The target was a winged helix-turn-helix transcriptional regulator from Streptomyces.

Target sequence: MTRRRLDPNVCGVTAAVAVIDGKWKTALLWLLESGPHRPAELLRRLPGLSEKVLSEALREMAEDGLVHREVYDVLPPKTVYSLTAFGRELAEALAPLSDWGHRRLEKLAESGLPVAAS

Starting minibinder sequence: SDAEEILELNDEGDRAAQEVLRRLEAWWQELKRDGGATDTEVRTYKAWLDGIAAQYRVFRAGREAFEEAVAQ

Modelled complex:
């Protein structure tokens, strides 16, 4: 019970998210590394992120040359975000934090997950 | 134990953050050397580097508080 009350800034995933100016920009960078996303998909995958904050973060990341915004001329119009080459280079530089978060999850699974009897 | 795992993960997080800072600095030196960085890229890089350094201090403070609590 007490383990769940650790400071979010100490937890690996939270530390990775908090490394960059604006908590959500780091998370968006990592999600977009896996491929193009629509805004609704990003909102679903990041609980607690509002449409207003998402829209502002993506606009700023586009202005910073990190993401590309594509608008498809269909009805209704469809908007998709993806990483630029510059954004992908930044994501790669941050990979050690992403790798750390993944290894943390694996370690927790190793230490506390029941092994099914065969 | 859970406390032991978290202490280990704090160490790993510290190393990961230091590696990120090292990679960003190396990349910055490459951009300057190649003469290809735009003003936007320079500003973006520096803003992210400064943000990482600031959050590293926050991470260290939280780690110290956790380690102190575990020691009691």
């Amino acid at each position: 019970m007490t383990r769940r009350r650790l400071d979010p800034n100490v937890c690996g995933v939270t530390a990775a998210v908090a490394v960059i100016d604006g908590k959500w920009k780091t998370a968006l960078l990592w999600l977009l590394e896996s491929g193009p996303h629509r805004p609704a998909e990003l909102l679903r995958r990041l609980p607690g992120l509002s449409e207003k904050v998402l829209s502002e973060a993506l606009r700023e990341m586009a202005e910073d040359g990190l993401v590309h915004r594509e608008v498809y001329d269909v009805l209704p119009p469809k908007t998709v975000y993806s990483l630029t080459a510059f954004g992908r280079e930044l994501a790669e530089a941050l990979a050690p934090l992403s790798d750390w978060g993944h290894r943390r999850l694996e370690k927790l699974a190793e230490s506390g997950l029941p092994v099914a009897a065969s | 134990s859970d406390a032991e795992e978290i202490l280990e993960l704090n160490d790993e997080g510290d190393r990961a953050a230091q590696e990120v800072l090292r990679r960003l600095e190396a990349w910055w030196q490459e951009l300057k050397r190649d003469g290809g960085a735009t003003d936007t890229e320079v500003r973006t890089y520096k803003a992210w580097l400064d943000g990482i350094a600031a959050q590293y201090r926050v991470f260290r403070a939280g780690r110290e508080a956790f380690e102190e609590a575990v020691a009691q």

All structures and effects described here were computed, and none was measured experimentally.

## E41D

E41D was predicted to bind worse than the reference (the best design so far, initially the starting sequence). E41, in binder helix 2, had rested against target F86. Aspartate may have been too short to reach it, but the mutant could not be placed reliably.

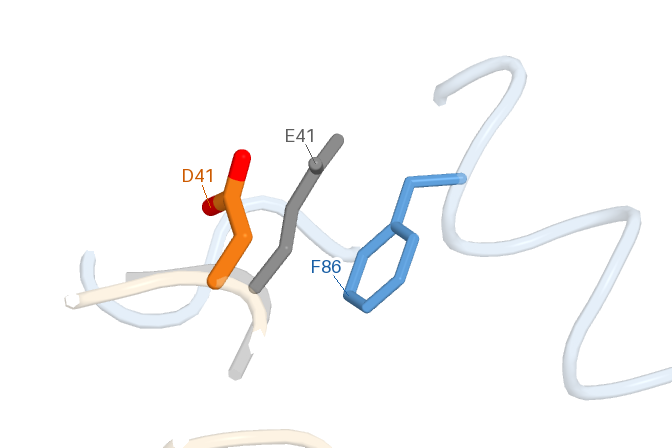
E41D near target F86, overlaid on the reference pose, with the old side chain gray, the new one orange and the target blue. In every panel, a dashed line is a polar contact in that particular model; the description keeps to bonds found in a majority of the models.

## G62E

Predicted binding strength for G62E was level with the reference. The helix 2 glycine had no stable partner, whereas glutamate met target A116. The binder shifted, and helix 1 gained contacts with target K107, L108 and S111 while losing some with E92 and P96, perhaps an even trade.

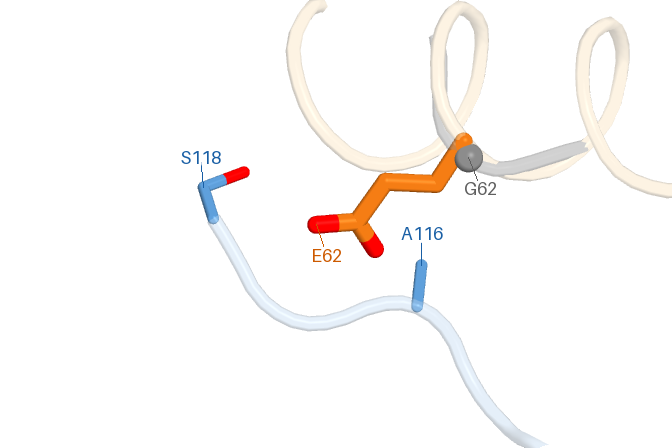
G62E with target A116 and S118, the reference overlaid on the new pose.

## F66L

When F66L was introduced, predicted binding declined. F66, in helix 2, had only grazed target L6, and the mutant's placement was uncertain, so the contacts did not explain the loss.

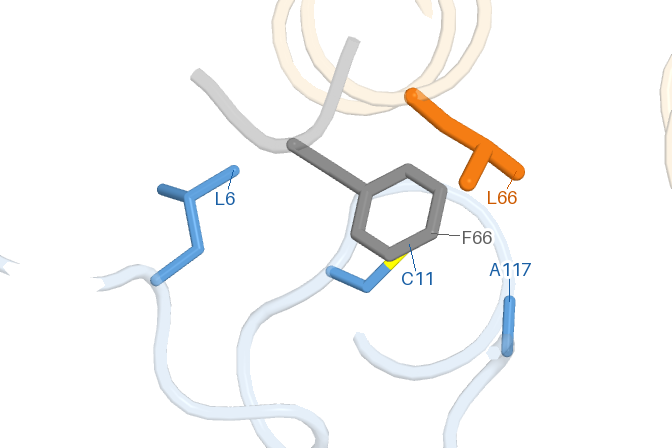
F66L beside target L6, C11 and A117.

## A16S/L24N/G51S

Against the reference, A16S/L24N/G51S was computed to be worse. In binder helix 1, A16 had lain against target P96 and L97, and L24 against target A93; binder G51 had no regular partner. No dependable pose emerged. Making two nonpolar contacts polar may have hurt, though the edits were not separated.

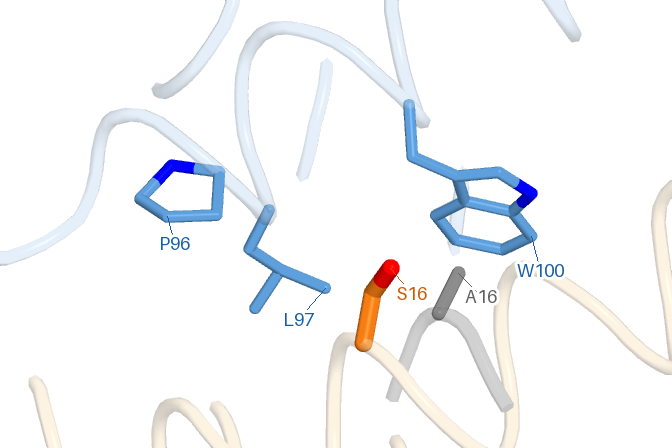
Binder A16S with target P96, L97 and W100.

## D2N

Modelled affinity for D2N seemed about equal to the reference. Near the start of helix 1, aspartate had no lasting contact and asparagine only brushed target S111, suggesting that the charge mattered little here.

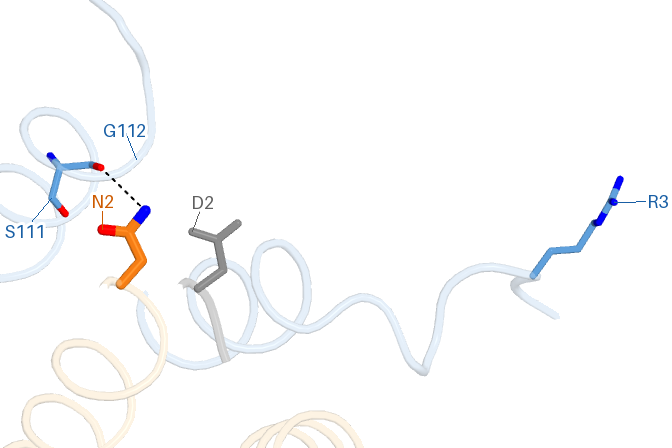
D2N near target R3, S111 and G112.

## W48D

With W48D in place, predicted binding weakened. The helix 2 tryptophan had nestled among target K25, L29, L66, L90 and L94. A small, charged aspartate probably could not fill this largely hydrophobic site, and the mutant had no reliable pose.

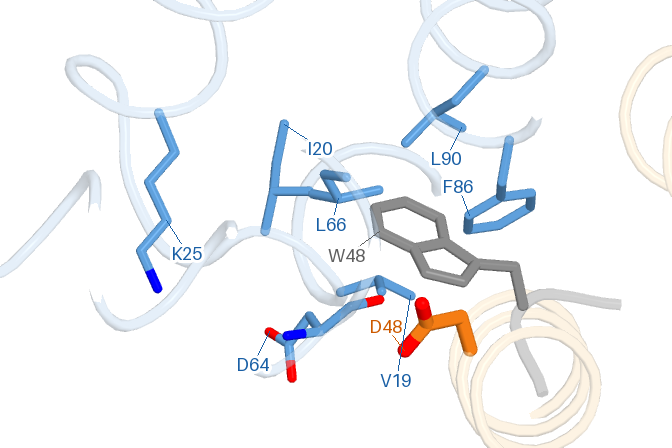
W48D with target residues including K25, L66 and L90.

## E8P/L24Y/Q55V

The prediction for E8P/L24Y/Q55V was far worse than for the reference. Binder L24 had touched target A93 and binder Q55 target V19, while E8 had no steady partner. Proline may have disrupted helix 1, or tyrosine crowded the interface, but no trustworthy pose was obtained and no single edit could be blamed.

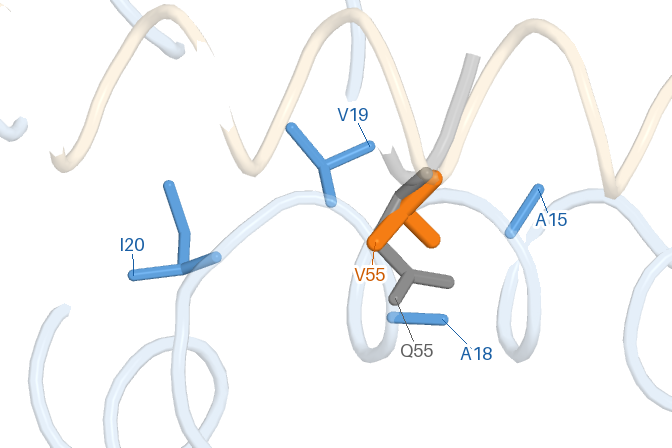
Q55V overlaid on the reference pose, with target A15, A18, V19 and I20.

## L24V

Binding strength for L24V was predicted to be lower than for the reference, and its pose was uncertain. Valine is shorter than leucine and less favorable in helices, so it may have lost the contact with target A93 or weakened helix 1.

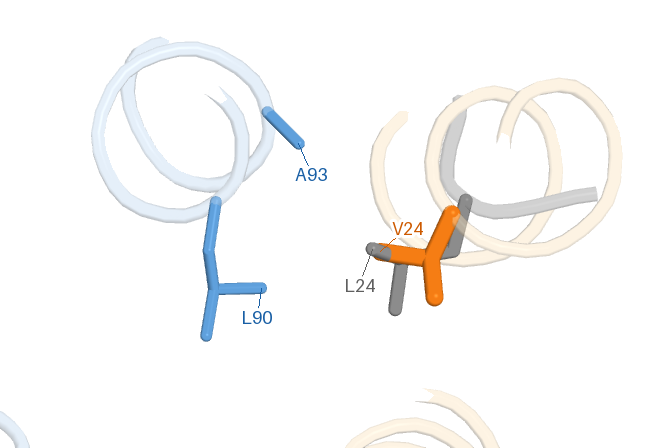
L24V beside target L90 and A93.

## E5M

When E5M was introduced, predicted binding improved greatly, and this mutant became the reference. The helix 1 glutamate had only skimmed target K107. In a shifted pose, methionine settled against target S111 and L113, and binder D2 also reached L113. A flexible, nonpolar side chain apparently suited this patch where a target helix gave way to a loop.

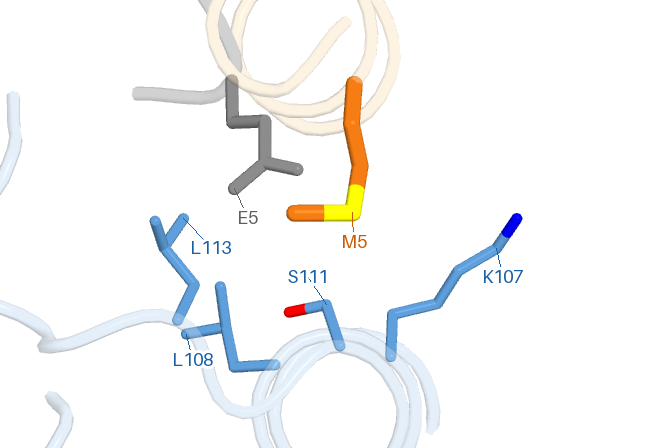
E5M with target K107, L108, S111 and L113.

## F59A

Compared with the new reference, F59A was modelled as far worse. The helix 2 phenylalanine had leaned on target V13; alanine held no contact, and the binder moved. The large hydrophobic ring probably helped anchor this part of the helix.

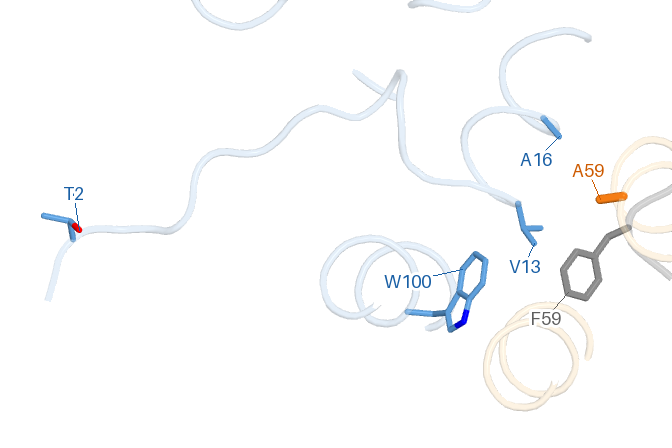
F59A with target T2, V13, A16 and W100.

## W27L/E30R/R63K

Predicted affinity for W27L/E30R/R63K was higher than for the reference, and all three edits were carried forward alongside E5M. In helix 1, L27 kept tryptophan's contact with target E89, and R30 formed a salt bridge to E89 where glutamate had had no partner. Binder position 63 had no steady contact before or after. The new charge pair was a plausible cause, but was not tested alone.

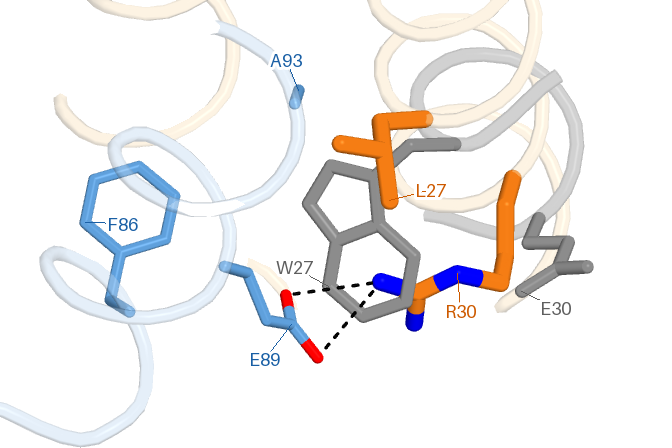
W27L and E30R with target F86, E89 and A93.

## L9Y/G13F/T44N

Adding L9Y/G13F/T44N to the reference sharply reduced predicted binding. Y9 lost the backbone hydrogen bond that L9 had made to target W100, and N44 lost threonine's packing with target L66 and F86. F13 pressed on target A16, V17, L97 and W100, where glycine had made only glancing contact. Its bulk may have driven the accompanying shift, in which binder M5 left target K107 and S111.

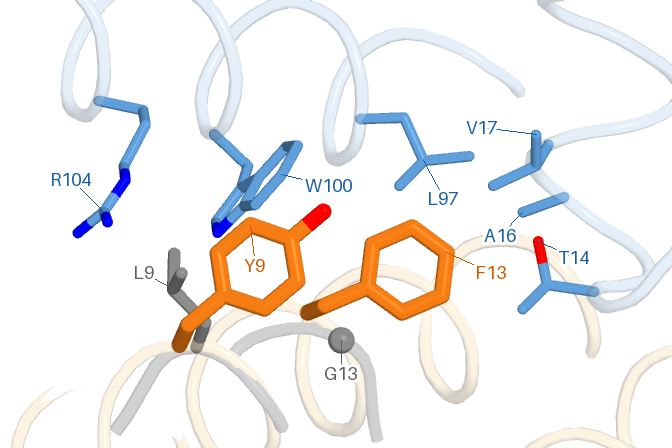
L9Y and G13F near target A16, V17, L97, W100 and R104, the reference overlaid on the new pose.

## A17F

A17F and the reference were computed to be about equivalent. The helix 1 phenylalanine packed against target L97, which alanine had scarcely reached, while binder Y45 lost a hydrogen bond to the target L90 backbone. There seemed to be room for a ring, without net benefit.

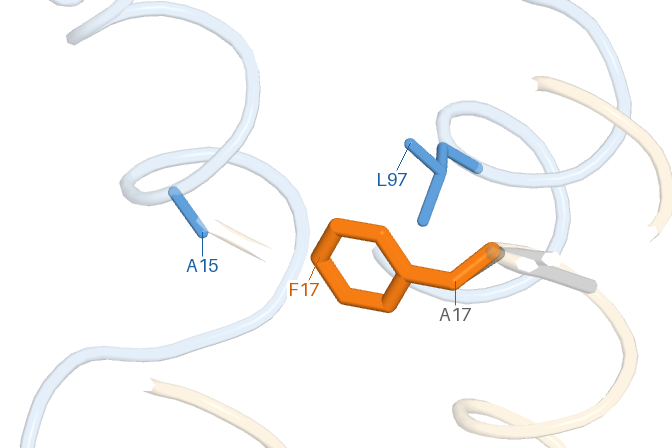
A17F beside target A15 and L97.

## I52Q

Expected binding strength for I52Q stayed level with the reference. The helix 2 isoleucine had contacted target V17, and glutamine met target L94 instead. Its methylene groups may have supplied enough replacement packing.

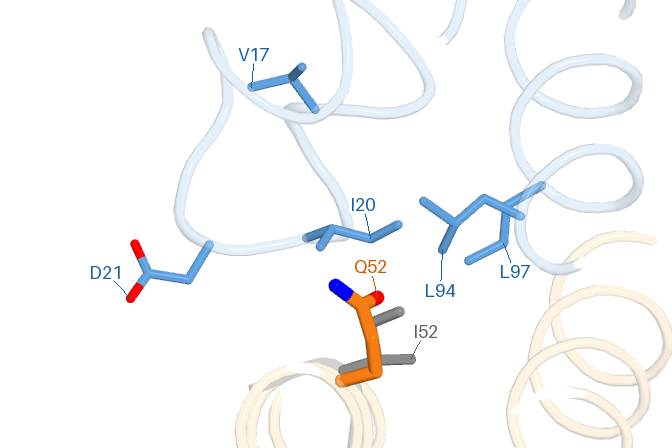
I52Q with target V17, I20, D21, L94 and L97.

## G13F/T40K/W48Y

When G13F/T40K/W48Y was introduced, predicted binding fell steeply. Binder W48 had contacted target V17, K25, T26, L29, L90 and L94 and hydrogen-bonded to D21; tyrosine reached only target L66 and L90. K40 added a hydrogen bond to the target E63 backbone, and F13 again met target A16, L97 and W100. The pose shifted, and binder L9 lost its bond to W100. Crowding at 13 and poorer filling at 48 were both possible causes.

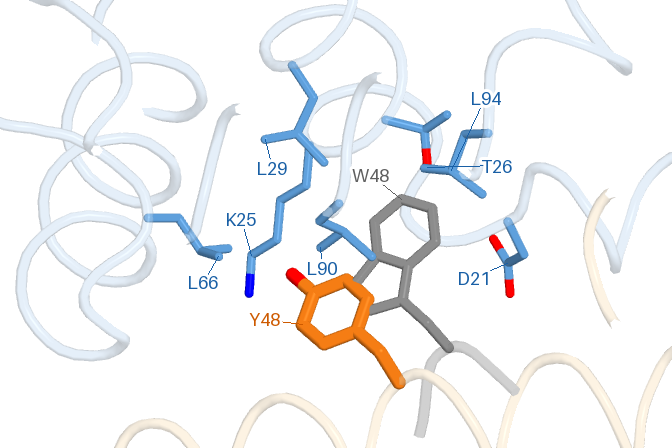
W48Y with target residues including D21, K25, L29, L66, L90 and L94.

## Y45A

Y45A was predicted to bind better than the reference and replaced it. The helix 2 tyrosine had packed against target F86 and L90 and hydrogen-bonded to their backbones; alanine kept only the F86 packing. However, binder L27, T44 and W48 gained contacts with target L90, D64 and I20, respectively, suggesting that removing bulk let neighbors fit more closely.

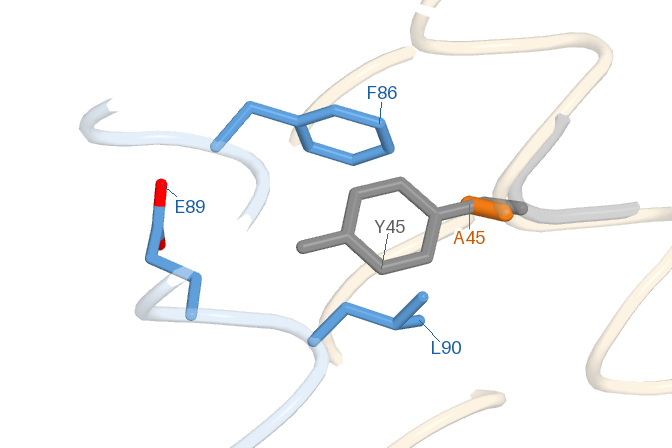
Y45A with target F86, E89 and L90.

## A17W/V20T/Q55E

Modelled affinity for A17W/V20T/Q55E was similar to that of the reference. W17 lay against target L97, and E55 kept glutamine's contact with target V19. T20 gave up valine's contacts with target A93 and P96 but hydrogen-bonded to the L97 backbone. Gains and losses may have cancelled.

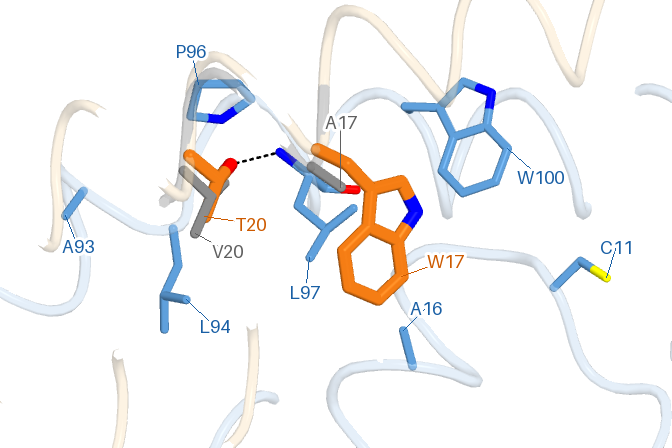
V20T and A17W near target A93, L94, P96 and L97.

## A45W

Introducing A45W lowered predicted binding. Tryptophan reached target E89, L90 and A93 as well as F86, but binder I6, L27 and L31 lost contacts with target L113, L90 and F86, respectively. As with tyrosine, a large ring here seemed to gain its contacts at other residues' expense.

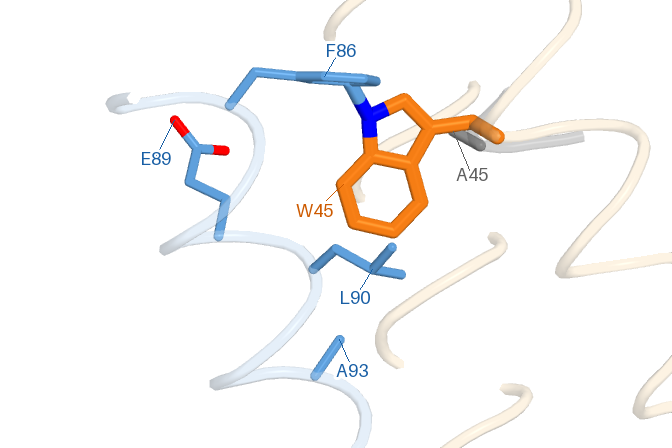
A45W with target F86, E89, L90 and A93.

## M5Y/L9Y/R23M

Against the reference, M5Y/L9Y/R23M was predicted to be equivalent and was not kept. Y5 retained target K107 but not S111, and M23 retained target A93 and P96 but lost arginine's hydrogen bond to the E92 backbone. Y9 preserved the backbone bond to target W100 and added another, suggesting that tyrosine alone did not account for the L9Y/G13F/T44N result.

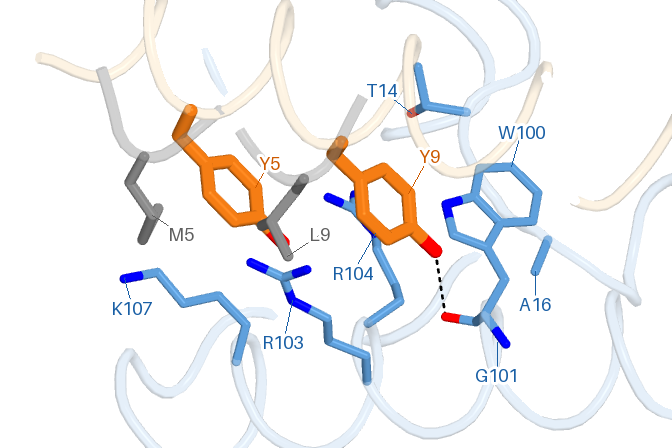
L9Y and M5Y near target W100, R103, R104 and K107.

## Overall design and target preferences

The best design carried E5M/W27L/E30R/Y45A/R63K. It was predicted to bind far better than the start, through a confidently modelled interface.

Final sequence: SDAEMILELNDEGDRAAQEVLRRLEALWQRLKRDGGATDTEVRTAKAWLDGIAAQYRVFRAGKEAFEEAVAQ

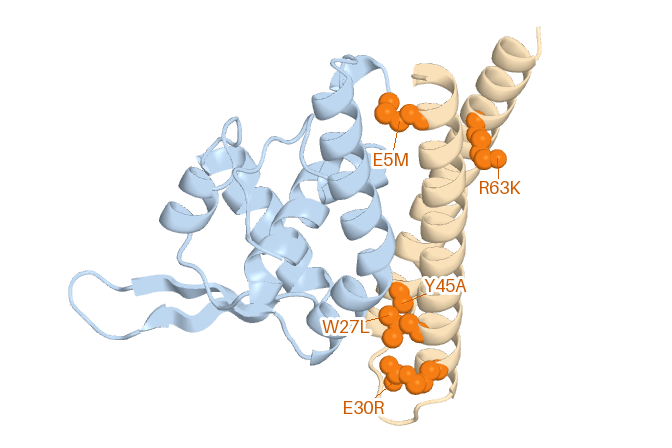
The final complex, with the target pale blue, the binder pale orange and side chains that differ from the start as orange spheres.

On binder helix 2, the predictions favored two large aromatics: W48 among target I20, K25, L29, L90 and L94, and F59, which finished against target W100. They preferred a small alanine at 45 beside target F86, and glutamate over aspartate at 41. Binder T44 contacted target D64, L66 and F86, though its contribution was never isolated.

On helix 1, they favored methionine over glutamate at 5, near target K107 and S111, and leucine at 24 against target A93. Binder L9, A16 and V20 supplied nonpolar packing along the target helix from A93 to K107. Leucine at 27 and a positively charged arginine at 30, both facing target E89, were favored as a set with R63K.

The predictions argued against shrinking binder residues 24, 48 or 59 and against large rings at 45. Phenylalanine at 13 and proline at 8 also looked risky, although they appeared only in combined mutants. The substitutions tried at 2, 17, 52 and 62 made little predicted difference.